# A minibinder for a WG repeat protein from Chryseolinea serpens

The binder covers a surface of strands and loops on a WG repeat-containing protein from Chryseolinea serpens, where aromatic side chains lie among polar and charged groups. The 93-residue starting design meets this surface mainly through helices 1 and 2.

Target sequence: MHPEDQNRFRIVDGDRIGFINTFGEVVIAPVFRNANTFSEGLCAARKNGLFGFIDVQGNFVIPPQFDFATQFNEGFAIAFKNGKSFYIDRNGNSPFHNPFQTIRAFQNGRAYVTTYSEKMGVINIKGELLIDTVFSQIDKMIDHRAIVRACRMIPV

Starting binder: MEEKKYKVKIIIEVETENEDVVDQLKTLKSVLRNFKKKAYLSRKRGEEPEYEISFEGKLSKRELRFLMNMIEMFARQIRRQFGVTITVKIEVE

This is the structural model for those sequences.
């Protein structure tokens, strides 16, 4: 046993997903029909048709409650529920007062969002909307890719 | 205002040999089927395996934005974690 090893790698056993550590030891038995990868010590996993988040021991720390969820990045994940997307913190709470219409993951302390006026914006980790010439370039790119024609997702 | 619906077809294509990526595609297909029940995952043979999720449905503008946000975040996450190329094509009538 290597309890100090906090690394977790997905394994698939039939239609179930579990996790091994760096030494190949099964730490989380293959019990999940749907699970992501670990990021920032948490992993989105589905139970009873809903996503929550498990810790590196396989215990839910955010109970299953979302239709879909992303990995944590820079302290936030994106949850999708009842036709809405919103950020959640590591406790599963939504830290910002009003959800934006669409949102992206945080990178380097910033995230791209679409406001309800259908403008692209950038927010900081406090949820404060930043407005400058960057909005115009992002807005053109999103409109070109998302609304009208087929597009290709490009790595950041 | 939110009453108008559009015919939408979405195609998501991934070239990969990574079974973890394939399992993530199965997850996305399952989520999409719960939403509209017309989502399919298929595999094409060739020198490198190519997988395709196709989705069809009638969606309002708000539903389309929600779905595209979810698909975009899925695609960005998988690319970050596994380095694979994901292509998303959309047709709206």
């Amino acid at each position: 046993m290597h309890p100090e090893d906090q690394n977790r790698f997905r394994i698939v056993d039939g239609d179930r997903i579990g996790f091994i550590n760096t030494f190949g030891e099964v730490v989380i038995a293959p019990v999940f029909r749907n699970a992501n990868t670990f990021s920032e010590g948490l992993c989105a996993a589905r139970k009873n048709g809903l996503f929550g988040f498990i810790d590196v021991q396989g215990n839910f720390v955010i109970p299953p409650q979302f239709d879909f969820a992303t990995q944590f990045n820079e302290g936030f994940a994106i949850a999708f529920k009842n036709g809405k997307s919103f950020y959640i913190d590591r406790n599963g709470n939504s830290p910002f007062h009003n959800p934006f219409q669409t949102i992206r993951a945080f990178q380097n302390g910033r995230a791209y969002v679409t406001t309800y006026s259908e403008k692209m914006g950038v927010i900081n980790i406090k949820g404060e909307l930043l407005i400058d010439t960057v909005f115009s370039q992002i807005d053109k790119m999103i409109d070109h890719r998302a609304i009208v024609r087929a597009c290709r997702m490009i790595p950041v | 205002m939110e009453e108008k619906k559009y015919k939408v077809k979405i195609i998501i294509e991934v070239e990969t040999e990574n079974e973890d990526v394939v399992d993530q595609l199965k997850t996305l297909k399952s989520v999409l089927r719960n939403f509209k029940k017309k989502a399919y995952l298929s595999r094409k043979r060739g020198e490198e395996p190519e997988y395709e999720i196709s989705f069809e449905g009638k969606l309002s503008k708000r539903e389309l934005r929600f779905l595209m946000n979810m698909i975009e975040m899925f695609a960005r996450q998988i690319r970050r974690q596994f380095g694979v190329t994901i292509t998303v094509k959309i047709e709206v009538e």

Every structure and binding outcome described here is computed rather than measured. Each variant is compared with its parent, the best design up to that point, and mutations always refer to the binder.

## 1. F82M

Predicted affinity after F82M is essentially unchanged. Phenylalanine and methionine at this helix 2 position each only graze target T37, so the aromatic ring appears to add little. Binder Q24 loses its hydrogen bond to the target A35 backbone at no evident cost. The starting design remains the parent.

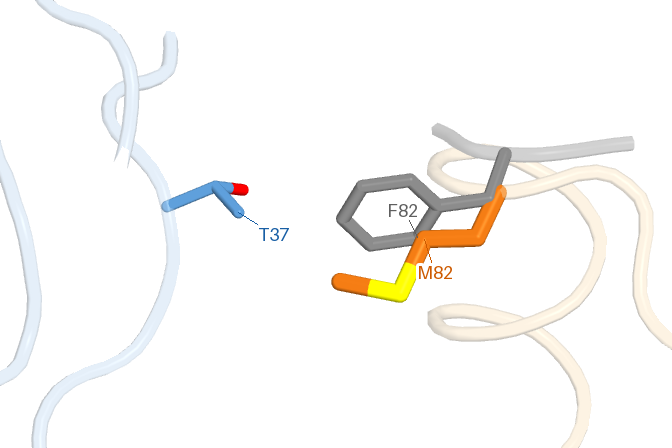
F82M beside target T37, with the old side chain gray, the new one orange and target residues blue. Each close-up shows one of several predicted models, with close polar atoms joined by dashes; the description keeps to bonds found in a majority of the models.

## 2. F66E

For F66E, the model expects binding to fall sharply. The helix 2 phenylalanine rests against target F80, G83 and K84, whereas glutamate reaches only G83. Binder N69 also loses its hydrogen bond to the target I103 backbone. A charged carboxylate is probably a poor substitute for a ring covering nonpolar surface, and F66 stays.

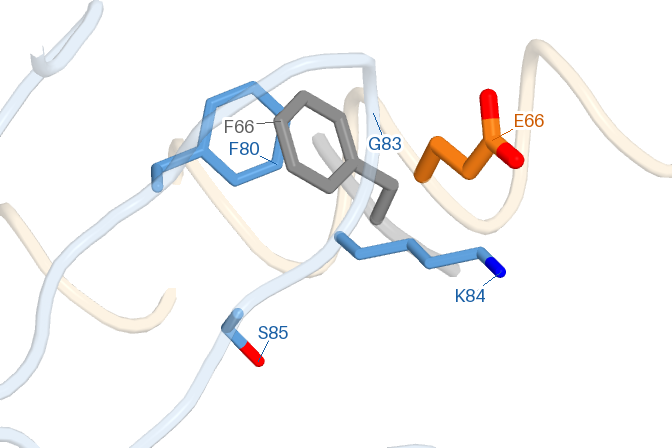
F66E with target F80, G83, K84 and S85.

## 3. N69G and E72A

Once N69G and E72A are made, the predicted interaction is severely undermined. In the parent's helix 2, N69 touches target F80 and T102 and hydrogen-bonds to S85 and the I103 backbone, while E72 forms a salt bridge with target R104. The variant cannot be placed reliably, so its contacts are unknown. Removing these polar groups may be costly, and glycine may also loosen the helix. Neither mutation is kept.

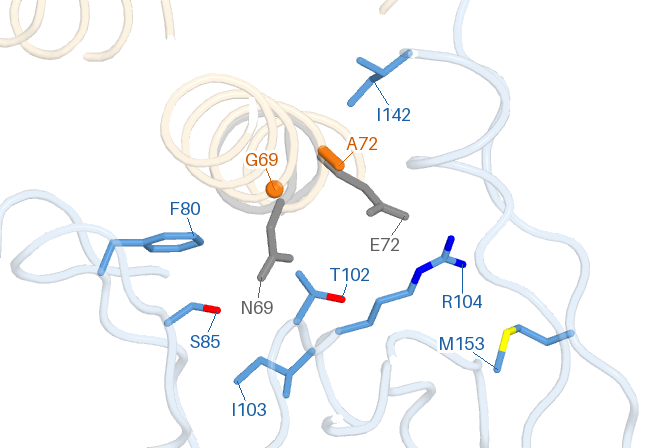
N69G and E72A near target F80, S85, T102, I103 and R104.

## 4. N69T and E72A

Following N69T and E72A, modelled binding is reduced. Threonine still touches target F80 and T102 but lacks asparagine's hydrogen bonds, and alanine gives up the bridge to target R104. A new contact between binder D23 and target I17 does not compensate. Threonine is less damaging than glycine in the same E72A background, perhaps because it preserves some packing. The pair is dropped.

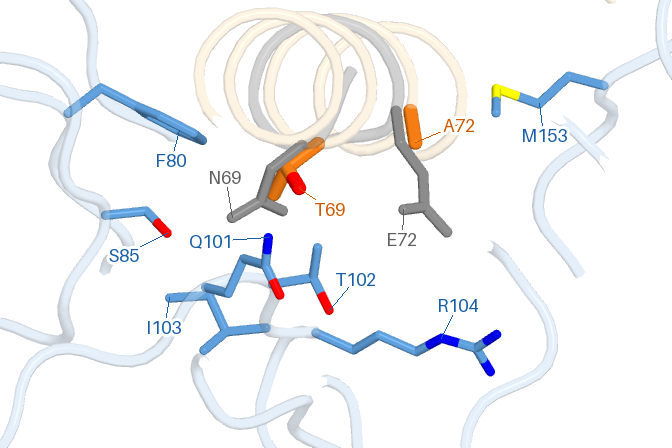
N69T and E72A near target F80, S85, T102, I103 and R104.

## 5. E72L

Affinity after E72L is predicted to decline. Leucine trades the salt bridge with target R104 for a nonpolar contact with target A150. Binder N69 also slips off target F80, and binder F74 off target F68. The lost charge pairing, the disturbed packing or both could explain the decline. E72 is retained.

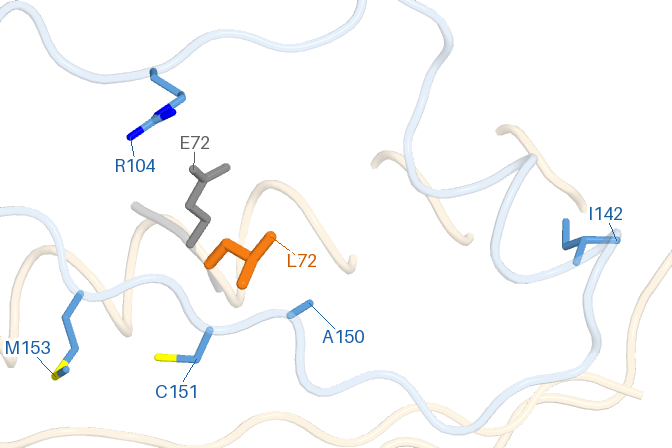
E72L with target R104, I142, A150 and M153.

## 6. R65K and M68V

For R65K with M68V, both in helix 2, the model expects binding to hold. Lysine keeps arginine's salt bridge with target E118 and its contact with target Q101, though it lies less closely along E118. Neither residue at binder position 68 engages the target consistently, and binder N69 loses touch with target F80. Conserving the positive charge seems sufficient, but the parent stays.

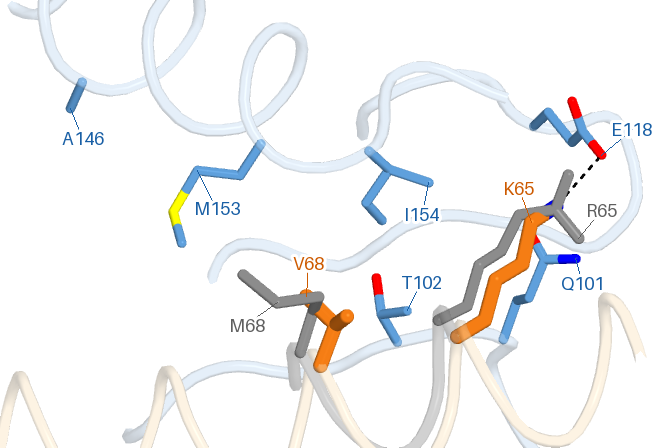
R65K and M68V near target Q101, E118, A146 and M153.

## 7. N69V and R80H

Once N69V and R80H are made, the computed interaction is weakened. Valine sits against target F80 and T102, but its side chain cannot hydrogen-bond to S85 or the I103 backbone. Binder R80, in helix 2, only skims target Q71, N73 and Q107, and histidine makes no lasting contact. Binder R65 also packs less against target E118. The missing hydrogen bonds are the likelier cause, although the mutations are not separated. Both are discarded.

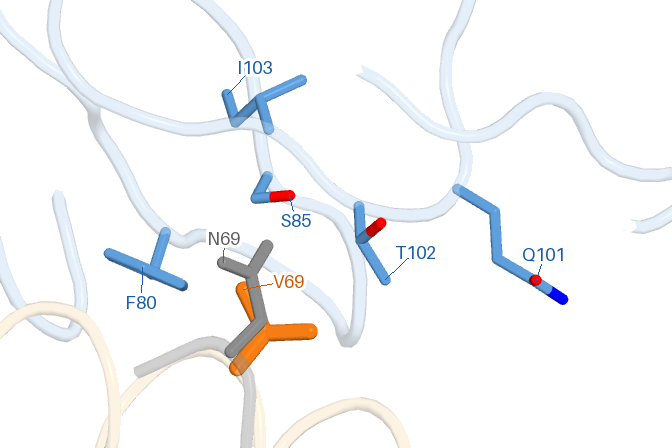
N69V with target F80, S85, T102 and I103.

## 8. N34D

Following N34D, predicted binding is about the same. In helix 1, an asparagine that brushes target R46 becomes an aspartate that forms a salt bridge with it, while binder R65 loses packing against target E118. Salt bridges often gain little because both charges must shed water, which may apply here. The parent is unchanged.

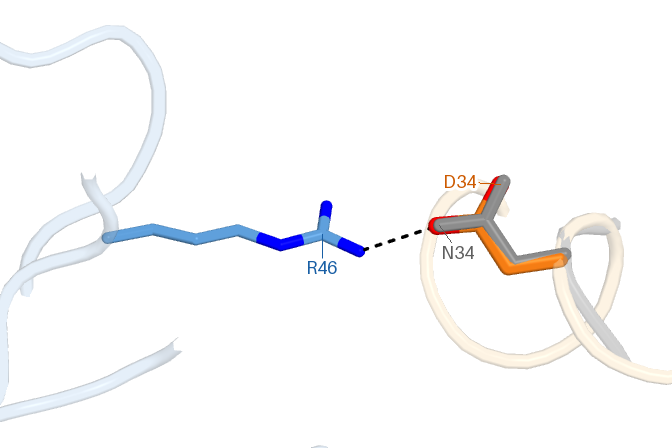
N34D beside target R46.

## 9. N69H

Predicted affinity after N69H is improved. Histidine preserves asparagine's contacts with target F80 and T102 and its hydrogen bonds to S85 and the I103 backbone, and it also presses against I103. The binder settles a little differently, with its R65 losing packing against target E118. The imidazole ring plausibly fills more space while still satisfying the polar partners. This variant becomes the parent.

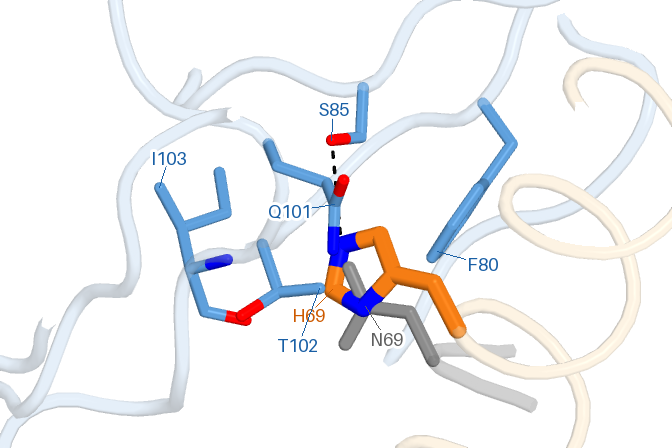
N69H with target F80, S85, T102 and I103.

## 10. T27S and M73I

For T27S with M73I, the model expects binding to fall. In helix 1, serine keeps threonine's hydrogen bond to target N34 but, lacking the methyl group, no longer reaches target F51. In helix 2, isoleucine touches target I78, F80 and R104 as methionine does. The binder repositions, and its S30 loses a hydrogen bond to target R46. The losses center on helix 1, but either mutation could be responsible, and neither is kept.

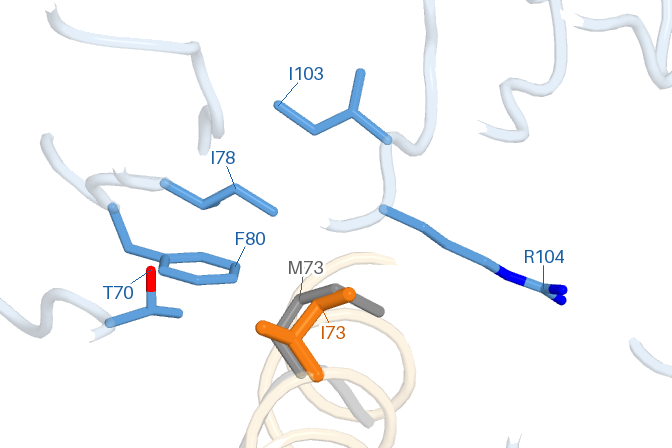
M73I with target T70, I78, F80 and R104.

## 11. L28F

Once L28F is made, the predicted interaction stays close to the parent's. This helix 1 leucine has no consistent target partner, while phenylalanine reaches target F68 and the binder adjusts its position. The contacts do not explain why the added aromatic packing brings no gain. L28 remains.

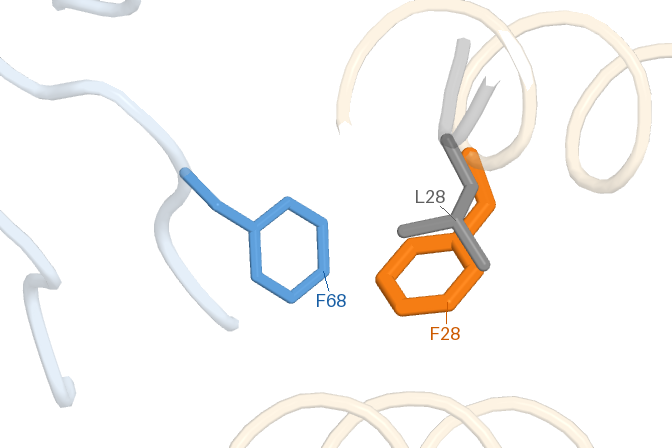
L28F beside target F68.

## 12. M73N and R76D

Following M73N and R76D, modelled binding is enhanced. Asparagine gives up methionine's contacts with target I78 and R104, stays against F80 and adds a hydrogen bond to the I103 backbone. Nearby in helix 2, R76 holds a positive charge close to target R104, and aspartate turns that likely repulsion into a salt bridge. The binder shifts, and its Q77 gains a hydrogen bond to target N36. Either mutation could contribute, and both join H69 in the new parent.

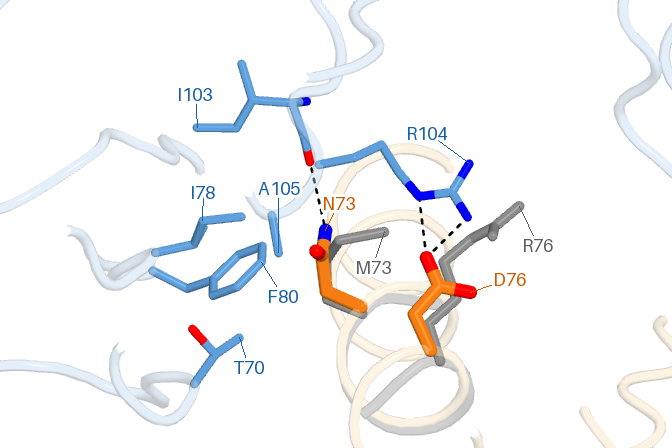
M73N and R76D with target I78, F80, I103 and R104.

## 13. T27R and E72D

Affinity after T27R and E72D is predicted to drop steeply. Arginine loses threonine's hydrogen bond to target N34 and spreads across target N36, F51 and F68. Binder E72 only grazes target R149 in this parent, whereas aspartate forms a salt bridge with target R104.

Binder R80 gains hydrogen bonds to target Q107 and the F106 backbone, but binder R79 approaches the like-charged target R104, and binder Q77 leaves target T70. The new polar contacts evidently do not offset the disruption, and the pair is rejected.

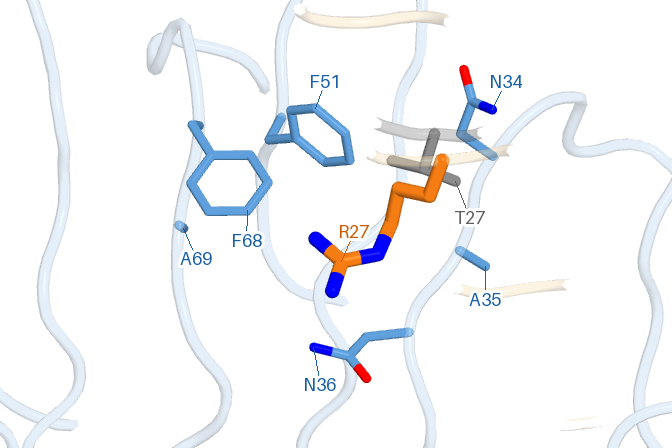
T27R with target N34, N36, F51 and F68.

## 14. T27R and F35W

For T27R with F35W, the model expects a large fall in binding. Arginine lies against target N34, N36, F51 and F68, again without the hydrogen bond to N34. Binder position 35, in helix 1, stays clear of the target with either ring.

Binder D23 gains contact with target R10, and binder E72 bridges to target R104. Meanwhile binder Q77 leaves target T70, and binder Q81 loses its hydrogen bond to target N36. Suspicion falls on the arginine shared with the previous variant. The parent stays.

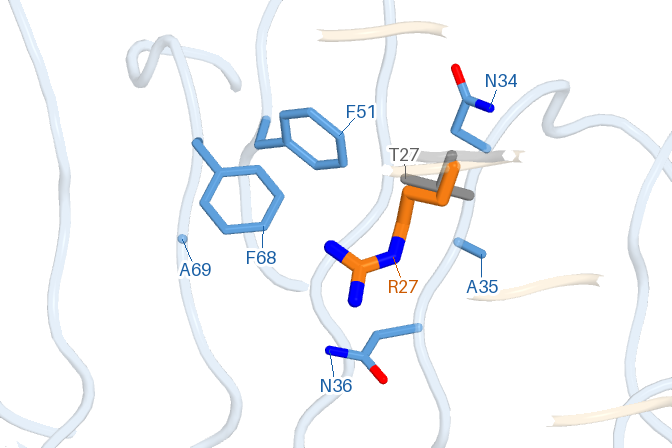
T27R among target N34, N36, F51 and F68.

## 15. N73L

Once N73L is made, the computed interaction is weakened. Leucine contacts target T70, I78, F80 and R104 but gives up the hydrogen bond to the I103 backbone, and binder Q77 loses contact with target T70. With binder D76 held constant, this suggests that a well-placed amide is worth more here than broader nonpolar contact. N73 stays in the binder.

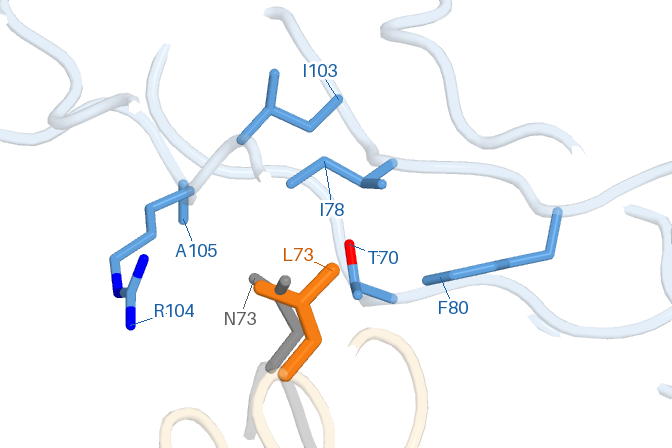
N73L with target T70, I78, F80, I103 and R104.

## 16. F82Y

Following F82Y, predicted binding is largely unaltered. Phenylalanine has no persistent contact in this parent, and tyrosine only brushes target R10 and T37. Binder Q24 switches its hydrogen bond from the target A35 backbone to N36. As with methionine, the position seems too peripheral to matter much, and the mutation is not adopted.

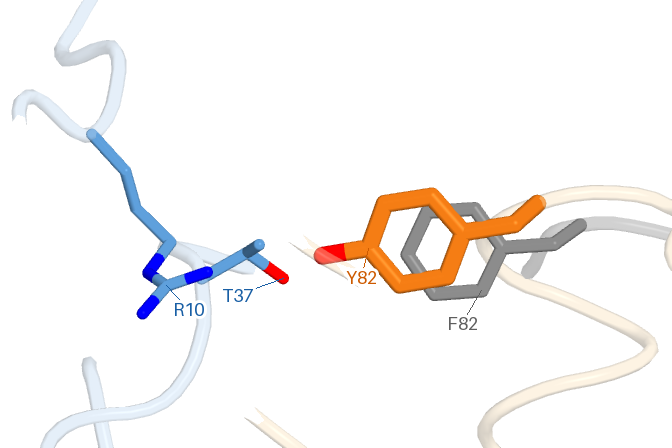
F82Y near target R10 and T37.

## 17. T27R

Predicted affinity after T27R alone is greatly reduced. Arginine touches target N34, A35, N36, F51 and F68 but forfeits the hydrogen bond to N34, while binder N73 gains contact with target T70. This mutation is therefore enough to account for the losses in variants 13 and 14. A long, charged side chain probably crowds a site that suits a compact threonine, so T27 is retained.

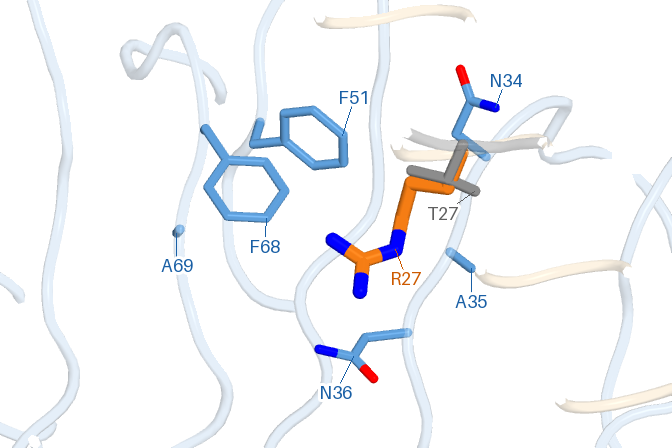
T27R with target N34, A35, N36, F51 and F68.

## What the target favors

The best design is variant 12, carrying N69H, M73N and R76D. It is predicted to bind far better than the starting design, and its interface is modelled with confidence.

Final binder: MEEKKYKVKIIIEVETENEDVVDQLKTLKSVLRNFKKKAYLSRKRGEEPEYEISFEGKLSKRELRFLMHMIENFADQIRRQFGVTITVKIEVE

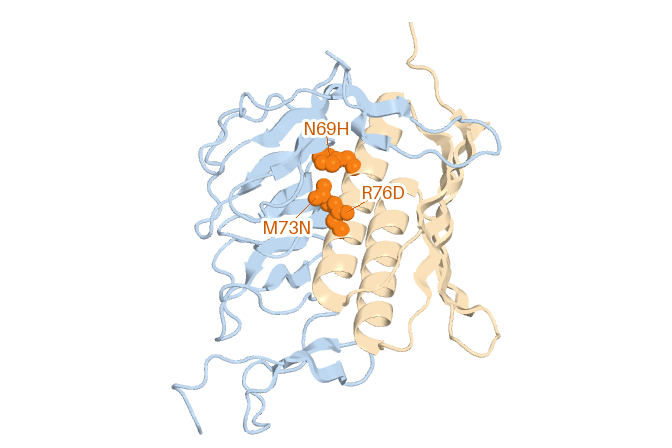
The final complex, with the target pale blue, the binder pale orange and side chains that differ from the start as orange spheres.

On helix 2, the predictions favor aromatic F66 against target F80, followed by side chains that combine packing with hydrogen bonding. Binder H69 reaches target S85, and both H69 and binder N73 engage the target I103 backbone. Acidic binder D76 complements target R104, though its benefit is seen only together with N73. Binder position 65 pairs with target E118 as either arginine or lysine.

On helix 1, the predictions favor a small threonine at position 27, hydrogen-bonded to target N34 and touching F51. Other contacts are modelled but untested by mutation: binder V31, M70 and F74 cover target F68, D20 and D23 pair with target R10, and Q77 and Q81 hydrogen-bond to target N36.

The substitutions tried at binder positions 28, 34, 68 and 82 appear to make little difference. The predictions argue against arginine at 27, glutamate at 66, leucine at 72 or 73, and probably any side chain at 69 that cannot keep its hydrogen bonds.